The target is a Haem-NO-binding protein from Aquisalimonas, and the sequence shown may be only one domain of it. The binder is a 64-residue minibinder.

Target sequence: MIGLIQHTLLVLLEKEGGTALKQRILTDCGLDPETYFPIHQDFSDTECAALITAAAMNMRVDEQTLWGLYADHFLEEAKAIFPRFFELAPSARDFLLRQPTIHCAFGAGLRDPQAREQVRDKFQITEDGGDLIVRYRSHLQLCQLYGALAERVLRLYDQPGSVEELQCRHQGHEACTFHISFNRDTGKAAAQ
Starting binder, the first reference: MSEEKKKRLIKEALQYFEEKFGDDEEKVIKKFKKLFPEYVDEDDDDEDVLEFAAGNFLLLNFFN

Predicted structure:
Amino acid sequence: MIGLIQHTLLVLLEKEGGTALKQRILTDCGLDPETYFPIHQDFSDTECAALITAAAMNMRVDEQTLWGLYADHFLEEAKAIFPRFFELAPSARDFLLRQPTIHCAFGAGLRDPQAREQVRDKFQITEDGGDLIVRYRSHLQLCQLYGALAERVLRLYDQPGSVEELQCRHQGHEACTFHISFNRDTGKAAAQ
Amino acid sequence: MSEEKKKRLIKEALQYFEEKFGDDEEKVIKKFKKLFPEYVDEDDDDEDVLEFAAGNFLLLNFFN
């Protein structure tokens, strides 16, 4: 798991319940209360899963709700810091549809051949009329995050629609599958 | 501060590009201008291109 995931979680936790909440969750996971996650380094998947579980427990929400709060926080921060990513996409559909192409084009330059192959297999989108069918094969926790992010992208662009998970890796499927519907009444560029 | 956070993120993104791709800052700028002409153009200054590269690093790791 890339440290960006854990870093963003710790920032959210400190925002929601202060240093005390963050340090309690780190300690509950057997980590130093001053633990820092550099956003560019890799860390244990088991450790990341434990942090997510402990965070949801300490905040008294289910993990789906936690990922919703996380996605809200991340997108708010990303839009404030790097607005070009959102301003150049003419619609939520265009933003979401471009992500696998950008990911594959970028990942082709990775030094590690296994990392290149993982990037190519990880993320695919098929058009179904005006809708999108997303195949997402990554860490199990990231399927829930992807669903939460995609839903918030619809709201960011004032796009009526829905994100429905058709298949989940937790149910023994090889990948998570999402159906993203777009209502035809309105679609706007990112509002802010 | 947002500017301080942005500078830190660009620095860490450049560390990632060096470690995973072997690209120095100059190569990152040239690569992004070539690969993503819809998002960066030939007239963008280097800081704008690096901002896009760092933002792409963030989104790439979250949506994937």

Every structure and every binding outcome described here is inferred by computation, and none has been measured.

The first mutant carries two mutations in the third helix of the binder, L59M and F62I. In the reference, L59 sits against F74 and F85 of the target, while F62 reaches into a greasy pocket formed by L4, I5, T8, Y70, F74, L145 and L149. The L59M/F62I pair is likely an improvement, and it becomes the reference. M59 keeps F74 and F85 and adds F86, whereas I62 touches fewer residues: L4, Y70, F74 and L149. A plausible reason is that both replacements remain hydrophobic and suit this apolar surface, but the two contributions cannot be separated.

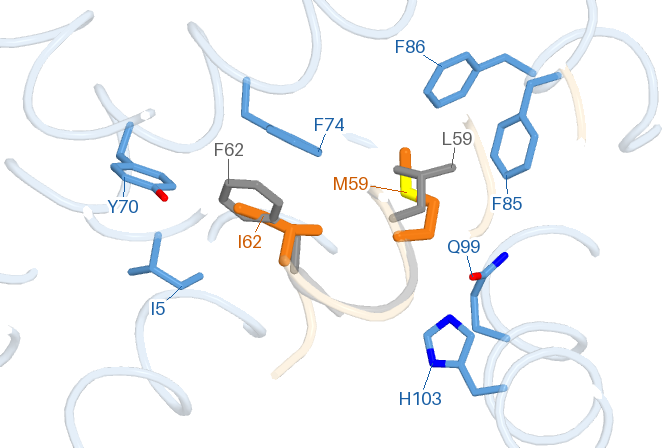
Close-up of L59M and F62I, with the old side chains in gray, the new ones in orange and target residues I5, Y70, F74, F85, F86, Q99 and H103 in blue. These views use one predicted model apiece and draw its polar contacts as dashes; the description keeps to bonds found in a majority of the models.

The next mutant combines L60G and I62L. L60 packs against H103, F106 and V119 of the target, and its backbone hydrogen-bonds to K122; I62 occupies the pocket described above. In the L60G/I62L variant, the binder's modelled hold on the target is weaker, and the reference stands. G60 is left only at the edge of Q99 and H103, while L62 still contacts L4, I5, F74 and L149. The loss probably owes something to the missing side chain at position 60, though the leucine at 62 may also contribute.

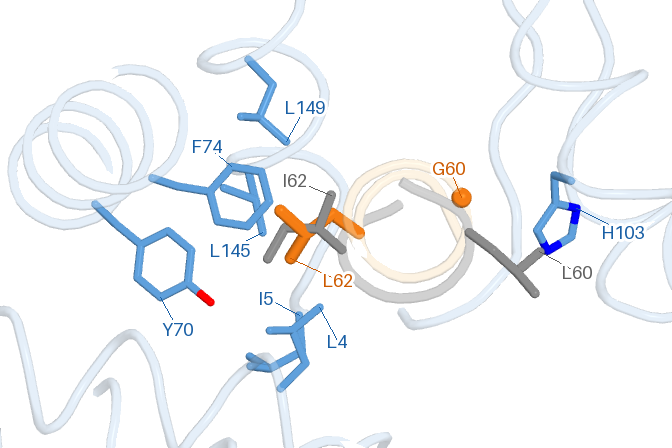
Close-up of L60G and I62L, with target residues L4, I5, Y70, F74, H103, L145 and L149.

Position 60 is changed again in a mutant carrying D44E and L60N. D44, in a loop of the binder, forms a salt bridge with R84 of the target; L60 has the contacts just listed. Carrying D44E/L60N, the binder is predicted to be unchanged in binding relative to the reference, which is retained. E44 preserves the salt bridge, as expected from its identical charge. N60 gives up V119 and the backbone bond to K122, but still lies against H103 and F106 and hydrogen-bonds to H103, which may offset the loss of leucine's hydrophobic surface.

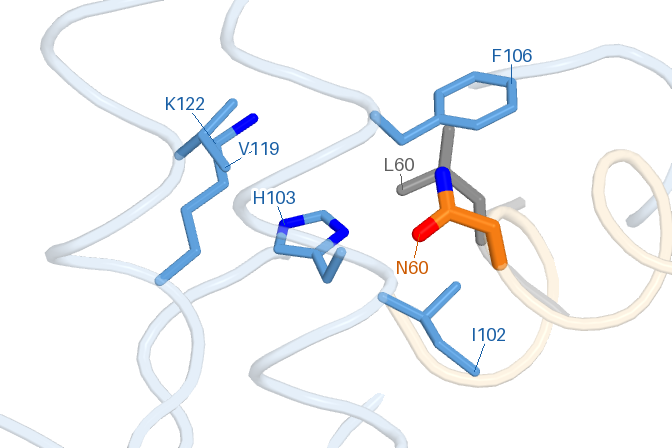
Close-up of L60N, with target residues I102, H103, F106, V119 and K122.

The mutation Y16I falls in the first helix of the binder, where Y16 lies against I2 and H40, two loop residues of the target. The computed entry for Y16I lists its effect on binding as unfavorable, so the tyrosine stays. I16 keeps H40 but loses I2, and F57 of the binder, though not mutated, no longer touches I39. Isoleucine lacks the broad aromatic ring of tyrosine, and the smaller surface it offers here is the likely reason.

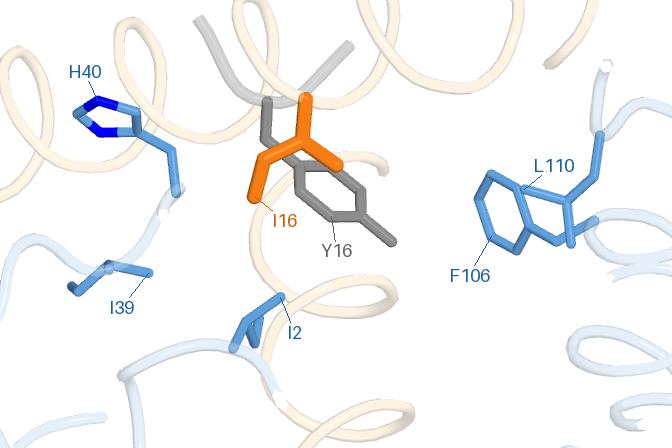
Close-up of Y16I, with target residues I2, I39, H40, F106 and L110.

Two phenylalanines are replaced together in the F36H/F57Q mutant. F36, in a loop of the binder, packs against I102, A105 and F106 on one target helix; F57, in the third helix, packs against I39. Set against the reference, the F36H/F57Q mutant is predicted to be inferior in binding, and neither mutation is kept. H36 retains only I102, and Q57 merely skirts H40. Contacts made by E12, Q15 and Y16 of the binder to the same loop region of the target also thin out. Both new residues are more polar than phenylalanine, which probably suits these apolar contacts poorly, but the pair does not show which change matters more.

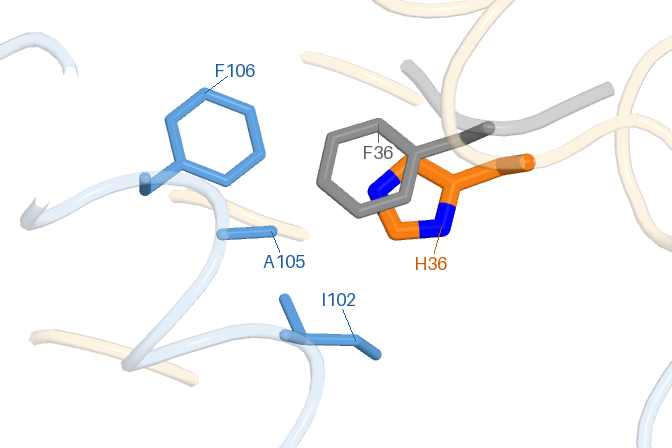
Close-up of F36H, with target residues I102, A105 and F106.

The next mutant carries F32M in the second helix and G55V in the third. F32 touches F106 of the target, while G55, having no side chain, only grazes F82 and F85. In the presence of F32M/G55V, predicted binding to the target appears strongly enhanced, and both mutations enter the reference. M32 still touches F106. V55 now packs against I81, F82 and F85, so the hydrophobic surface it adds among these apolar residues is a likely source of the gain, although F32M is not tested apart from it.

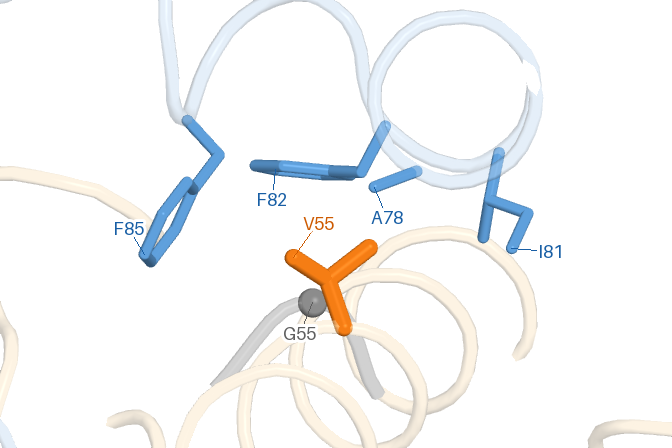
Close-up of G55V, with target residues A78, I81, F82 and F85.

L58M is a single mutation in the third helix. L58 packs against L4 and F74 of the target. L58M is likely an improvement, and it is carried forward. M58 keeps both contacts and extends to A78 and I81, on the same target helix as F74. V55 of the binder also gains A78, and F57 gains I2 and L4. The longer, flexible side chain of methionine probably allows it to cover more of this hydrophobic surface than leucine does.

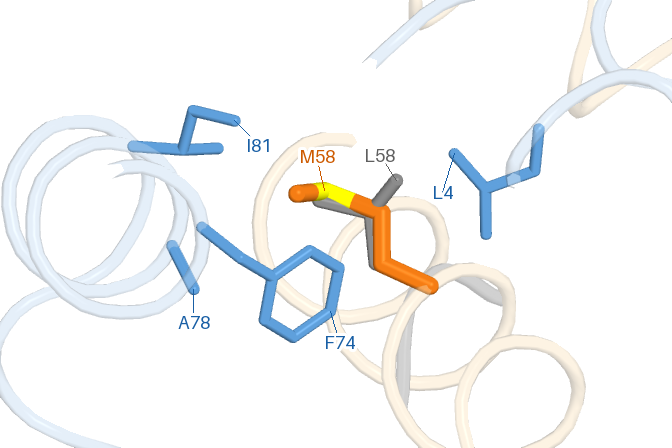
Close-up of L58M, with target residues L4, F74, A78 and I81.

Three mutations come together in the Y16F/V55G/I62F mutant. In the reference, Y16 touches I2 and H40; V55 packs against A78, I81, F82 and F85; and I62 packs against I5, Y70, F74, L145 and L149. In the Y16F/V55G/I62F variant, the binder's modelled hold on the target is much weaker, and the reference is unchanged. F16 keeps I2 but not H40, G55 is back to the fringe of F82 and F85, and F62 is left with Y146 and L149. The loss of hydrophobic packing at 55 and 62 is a reasonable explanation, but the share of each mutation is unknown.

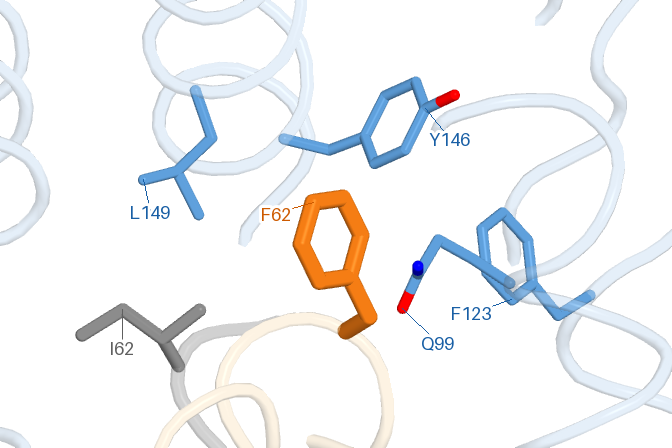
Close-up of I62F, with the old binder laid onto the new pose and target residues Q99, F123, Y146 and L149.

The mutant F36Y/E38Q changes two loop residues of the binder. F36 packs against I102, A105 and F106, and E38 forms a salt bridge with R98 of the target. Carrying F36Y/E38Q, the binder is predicted to be unchanged in binding relative to the reference, which is kept. The side chain of Y36 hydrogen-bonds to the backbone of I102 and F106 while still packing against I102 and A105. Q38 has no charge with which to keep the salt bridge and lies only near L88 and R98. The new hydrogen bonds may compensate for the lost salt bridge.

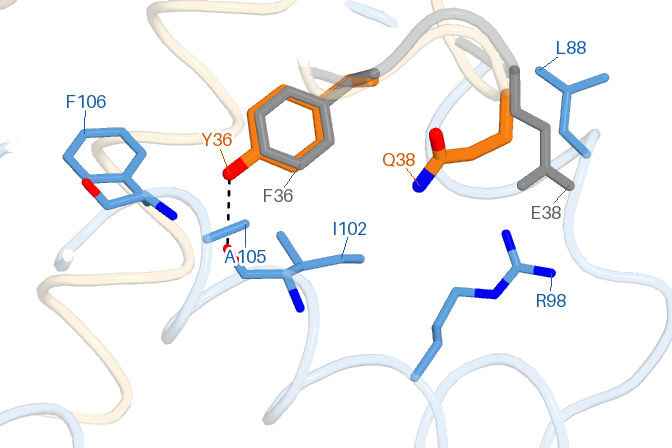
Close-up of F36Y and E38Q, with target residues L88, R98, I102, A105 and F106.

V55G returns in the next mutant, this time with E18M in the first helix. E18 is only marginally near R111 of the target, whereas V55 packs against A78, I81, F82 and F85. The computed entry for E18M/V55G lists its effect on binding as unfavorable, and both positions stay as they were. M18 has no lasting contact with the target, and G55 only brushes I81, F82 and F85. Since E18 contributes so little contact to begin with, the missing valine side chain is the likelier cause, though the pair leaves some doubt.

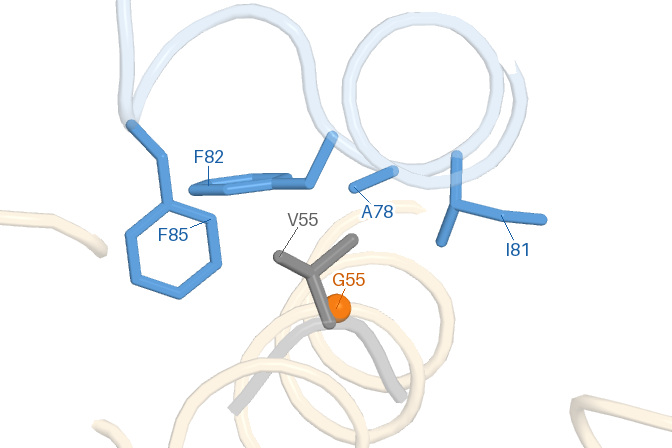
Close-up of V55G, with target residues A78, I81, F82 and F85.

Q15M is tested alone in the first helix, where Q15 packs against H40 of the target. Set against the reference, the Q15M mutant is predicted to be indistinguishable in binding, and the glutamine is retained. M15 packs against the same histidine and gains no other partner. The two side chains are similar in length, which probably explains why one substitutes for the other so readily.

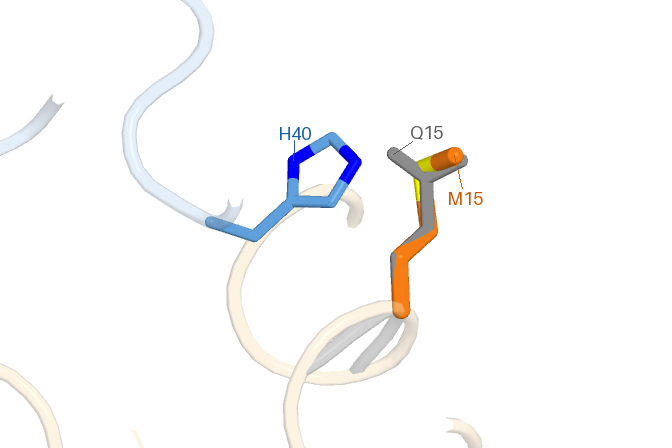
Close-up of Q15M, with target residue H40.

E51R reverses a charge in the third helix. E51 lies against I81 of the target. In the presence of E51R, predicted binding to the target appears unaffected, and the reference keeps its glutamate. R51 retains I81 and adds F82; nearby, the side chain of K6 gains a hydrogen bond to the backbone of A80. Arginine's long side chain can evidently be accommodated here, but the contacts do not show why the additions bring no predicted gain.

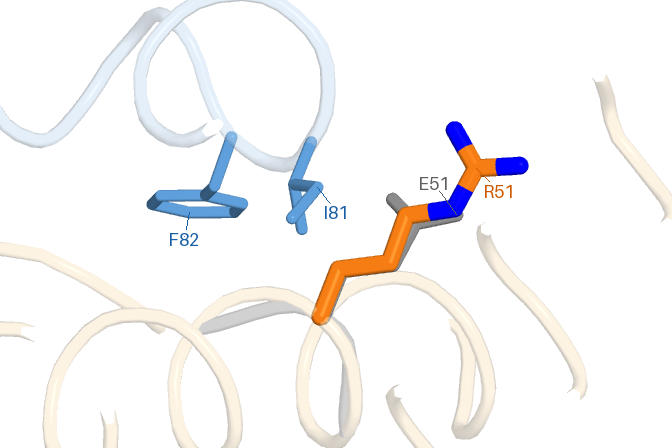
Close-up of E51R, with target residues I81 and F82.

The next mutant pairs R8D in the first helix with M59H in the third. R8 hydrogen-bonds to Y36 of the target and packs against it; M59 lies against F74, F85 and F95. The R8D/M59H pair is likely a setback, and neither mutation is kept. D8 makes no lasting contact. H59 holds on to F85, turns to Q99 and H103, and hydrogen-bonds to Q99, but loses F74 and F95. Aspartate is shorter than arginine and histidine is more polar than methionine, so either change could plausibly cost binding.

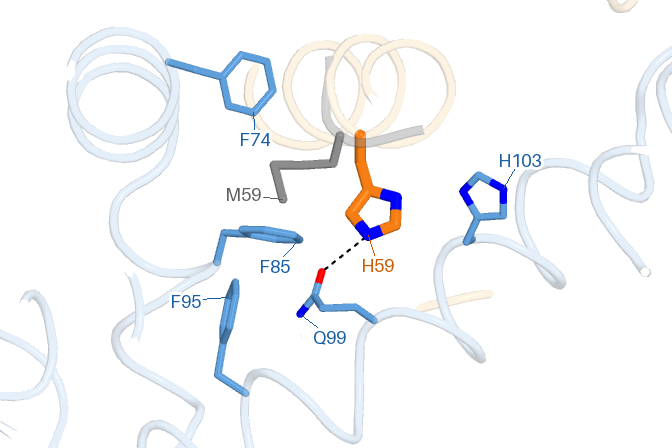
Close-up of M59H, with target residues F74, F85, F95, Q99 and H103.

M59Q tests the same methionine alone, with its packing against F74, F85 and F95 of the target. In the M59Q variant, the binder's modelled hold on the target is weaker, and M59 remains. Q59 hydrogen-bonds to Q99 but loses all three phenylalanines. V55 also gives up A78, and both F57 and M58 give up L4. A polar side chain that gains one hydrogen bond probably does not repay the hydrophobic packing it replaces.

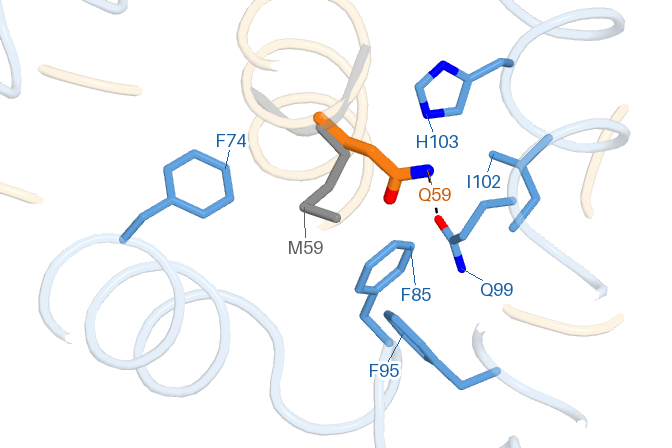
Close-up of M59Q, with target residues F74, F85, F95, Q99, I102 and H103.

N64H alters the C-terminal residue of the binder, whose backbone hydrogen-bonds to Y136 and S138 of the target. Carrying N64H, the binder is predicted to be unchanged in binding relative to the reference, and the asparagine stays. H64 keeps both backbone bonds, and its side chain packs against M1 and I2 of the target. Because the main contacts here come from the backbone, the identity of the side chain probably matters little.

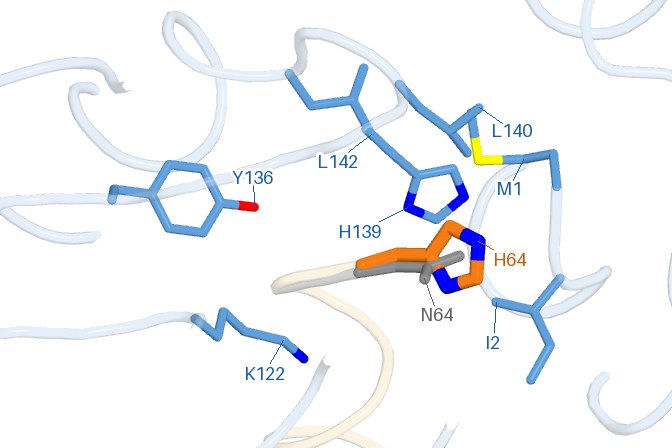
Close-up of N64H, with target residues M1, I2, K122, Y136, H139, L140 and L142.

The next mutant joins K20I in the first helix to F63V near the C-terminus. K20 shares a backbone-to-backbone hydrogen bond with R111 of the target. F63 packs against H103, F123, Y146 and L149, and its backbone bonds to K122 and Y136. The computed entry for K20I/F63V lists its effect on binding as null, and the reference is retained. I20 lies only near L110. V63 keeps the backbone bond to Y136 and packs against that residue, but loses the rest. Given so much lost packing, the contacts do not explain the unchanged prediction.

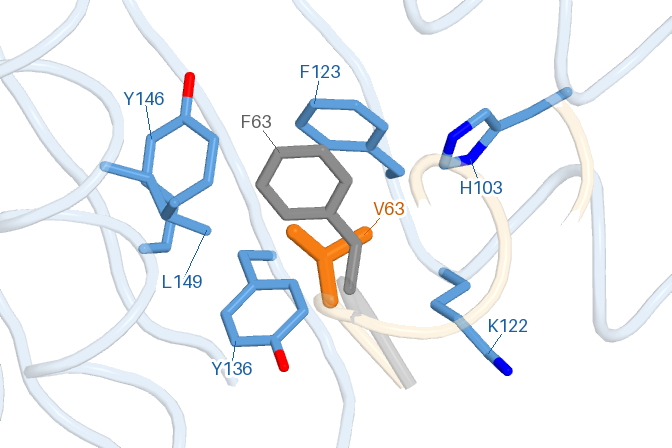
Close-up of F63V, with target residues H103, K122, F123, Y136, Y146 and L149.

The mutant L9K/Y16W/E51R carries two mutations in the first helix and one in the third. L9 and E51 both pack against I81 of the target, and Y16 packs against I2 and H40. Set against the reference, the L9K/Y16W/E51R mutant is predicted to be superior in binding, and it becomes the new reference. K9 forms a salt bridge with E77 and packs against I39. W16 gives up I2 but keeps H40 and adds F106 and L110. R51 packs against I81 and F82, and its side chain hydrogen-bonds to the backbone of I81. E51R alone is neutral, so the gain more likely involves K9, W16 or the combination; opposite charge at 9 and a larger aromatic surface at 16 are plausible reasons.

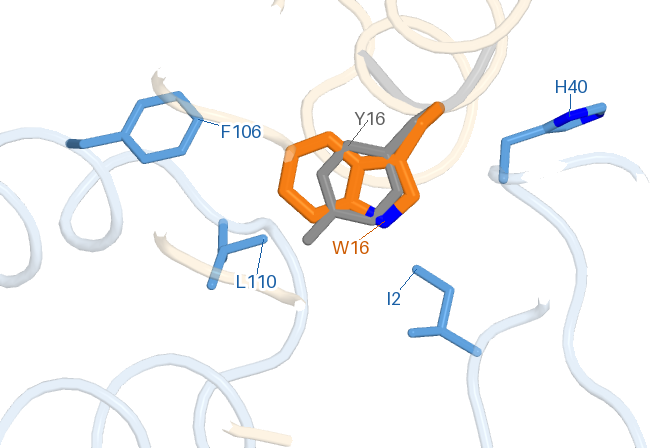
Close-up of Y16W, with target residues I2, H40, F106 and L110.

This last mutant is the overall best, and its binding is predicted to be far better than that of the starting binder. It differs from the start by L9K, Y16W, F32M, E51R, G55V, L58M, L59M and F62I.

Final binder: MSEEKKKRKIKEALQWFEEKFGDDEEKVIKKMKKLFPEYVDEDDDDEDVLRFAAVNFMMLNIFN

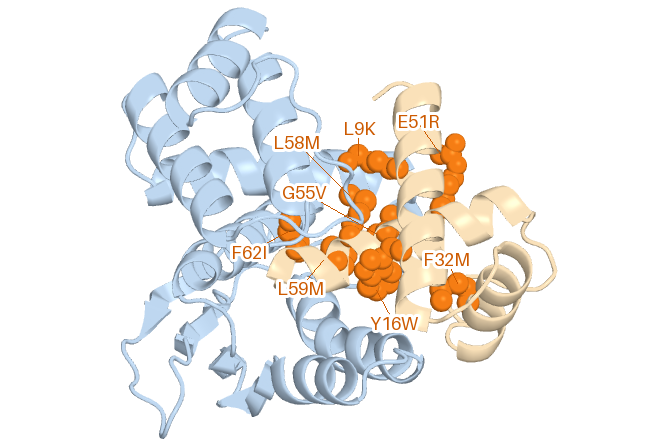
The whole final complex, with the target in pale blue, the binder in pale orange and the side chains that differ from the start shown as orange spheres.

Taken together, the predictions favor a binder whose third helix presents a continuous hydrophobic face to the target. Position 55 needs a small apolar side chain such as valine against A78, I81, F82 and F85; glycine is best avoided, although every test of it comes with other mutations. Methionine is favored at 58, and at 59 an apolar residue that stays on F74, F85 and F95, not glutamine or, with less certainty, histidine. Isoleucine is the safest choice at 62, in the pocket around Y70, F74 and L149, although its alternatives are never tested alone. Position 60 appears to need a side chain that reaches H103 and F106, and either leucine or asparagine serves.

On the first helix, position 16 favors a large aromatic residue over isoleucine, with tryptophan the most promising, and lysine at 9 can pair with E77. In the loop, an aromatic residue at 36 suits I102 and A105, with phenylalanine and tyrosine about equal, and an acidic residue at 44 pairs with R84. Positions 15, 51 and 64 tolerate the changes tested. The main thing to avoid is trading hydrophobic packing near the target's phenylalanines for an isolated polar contact.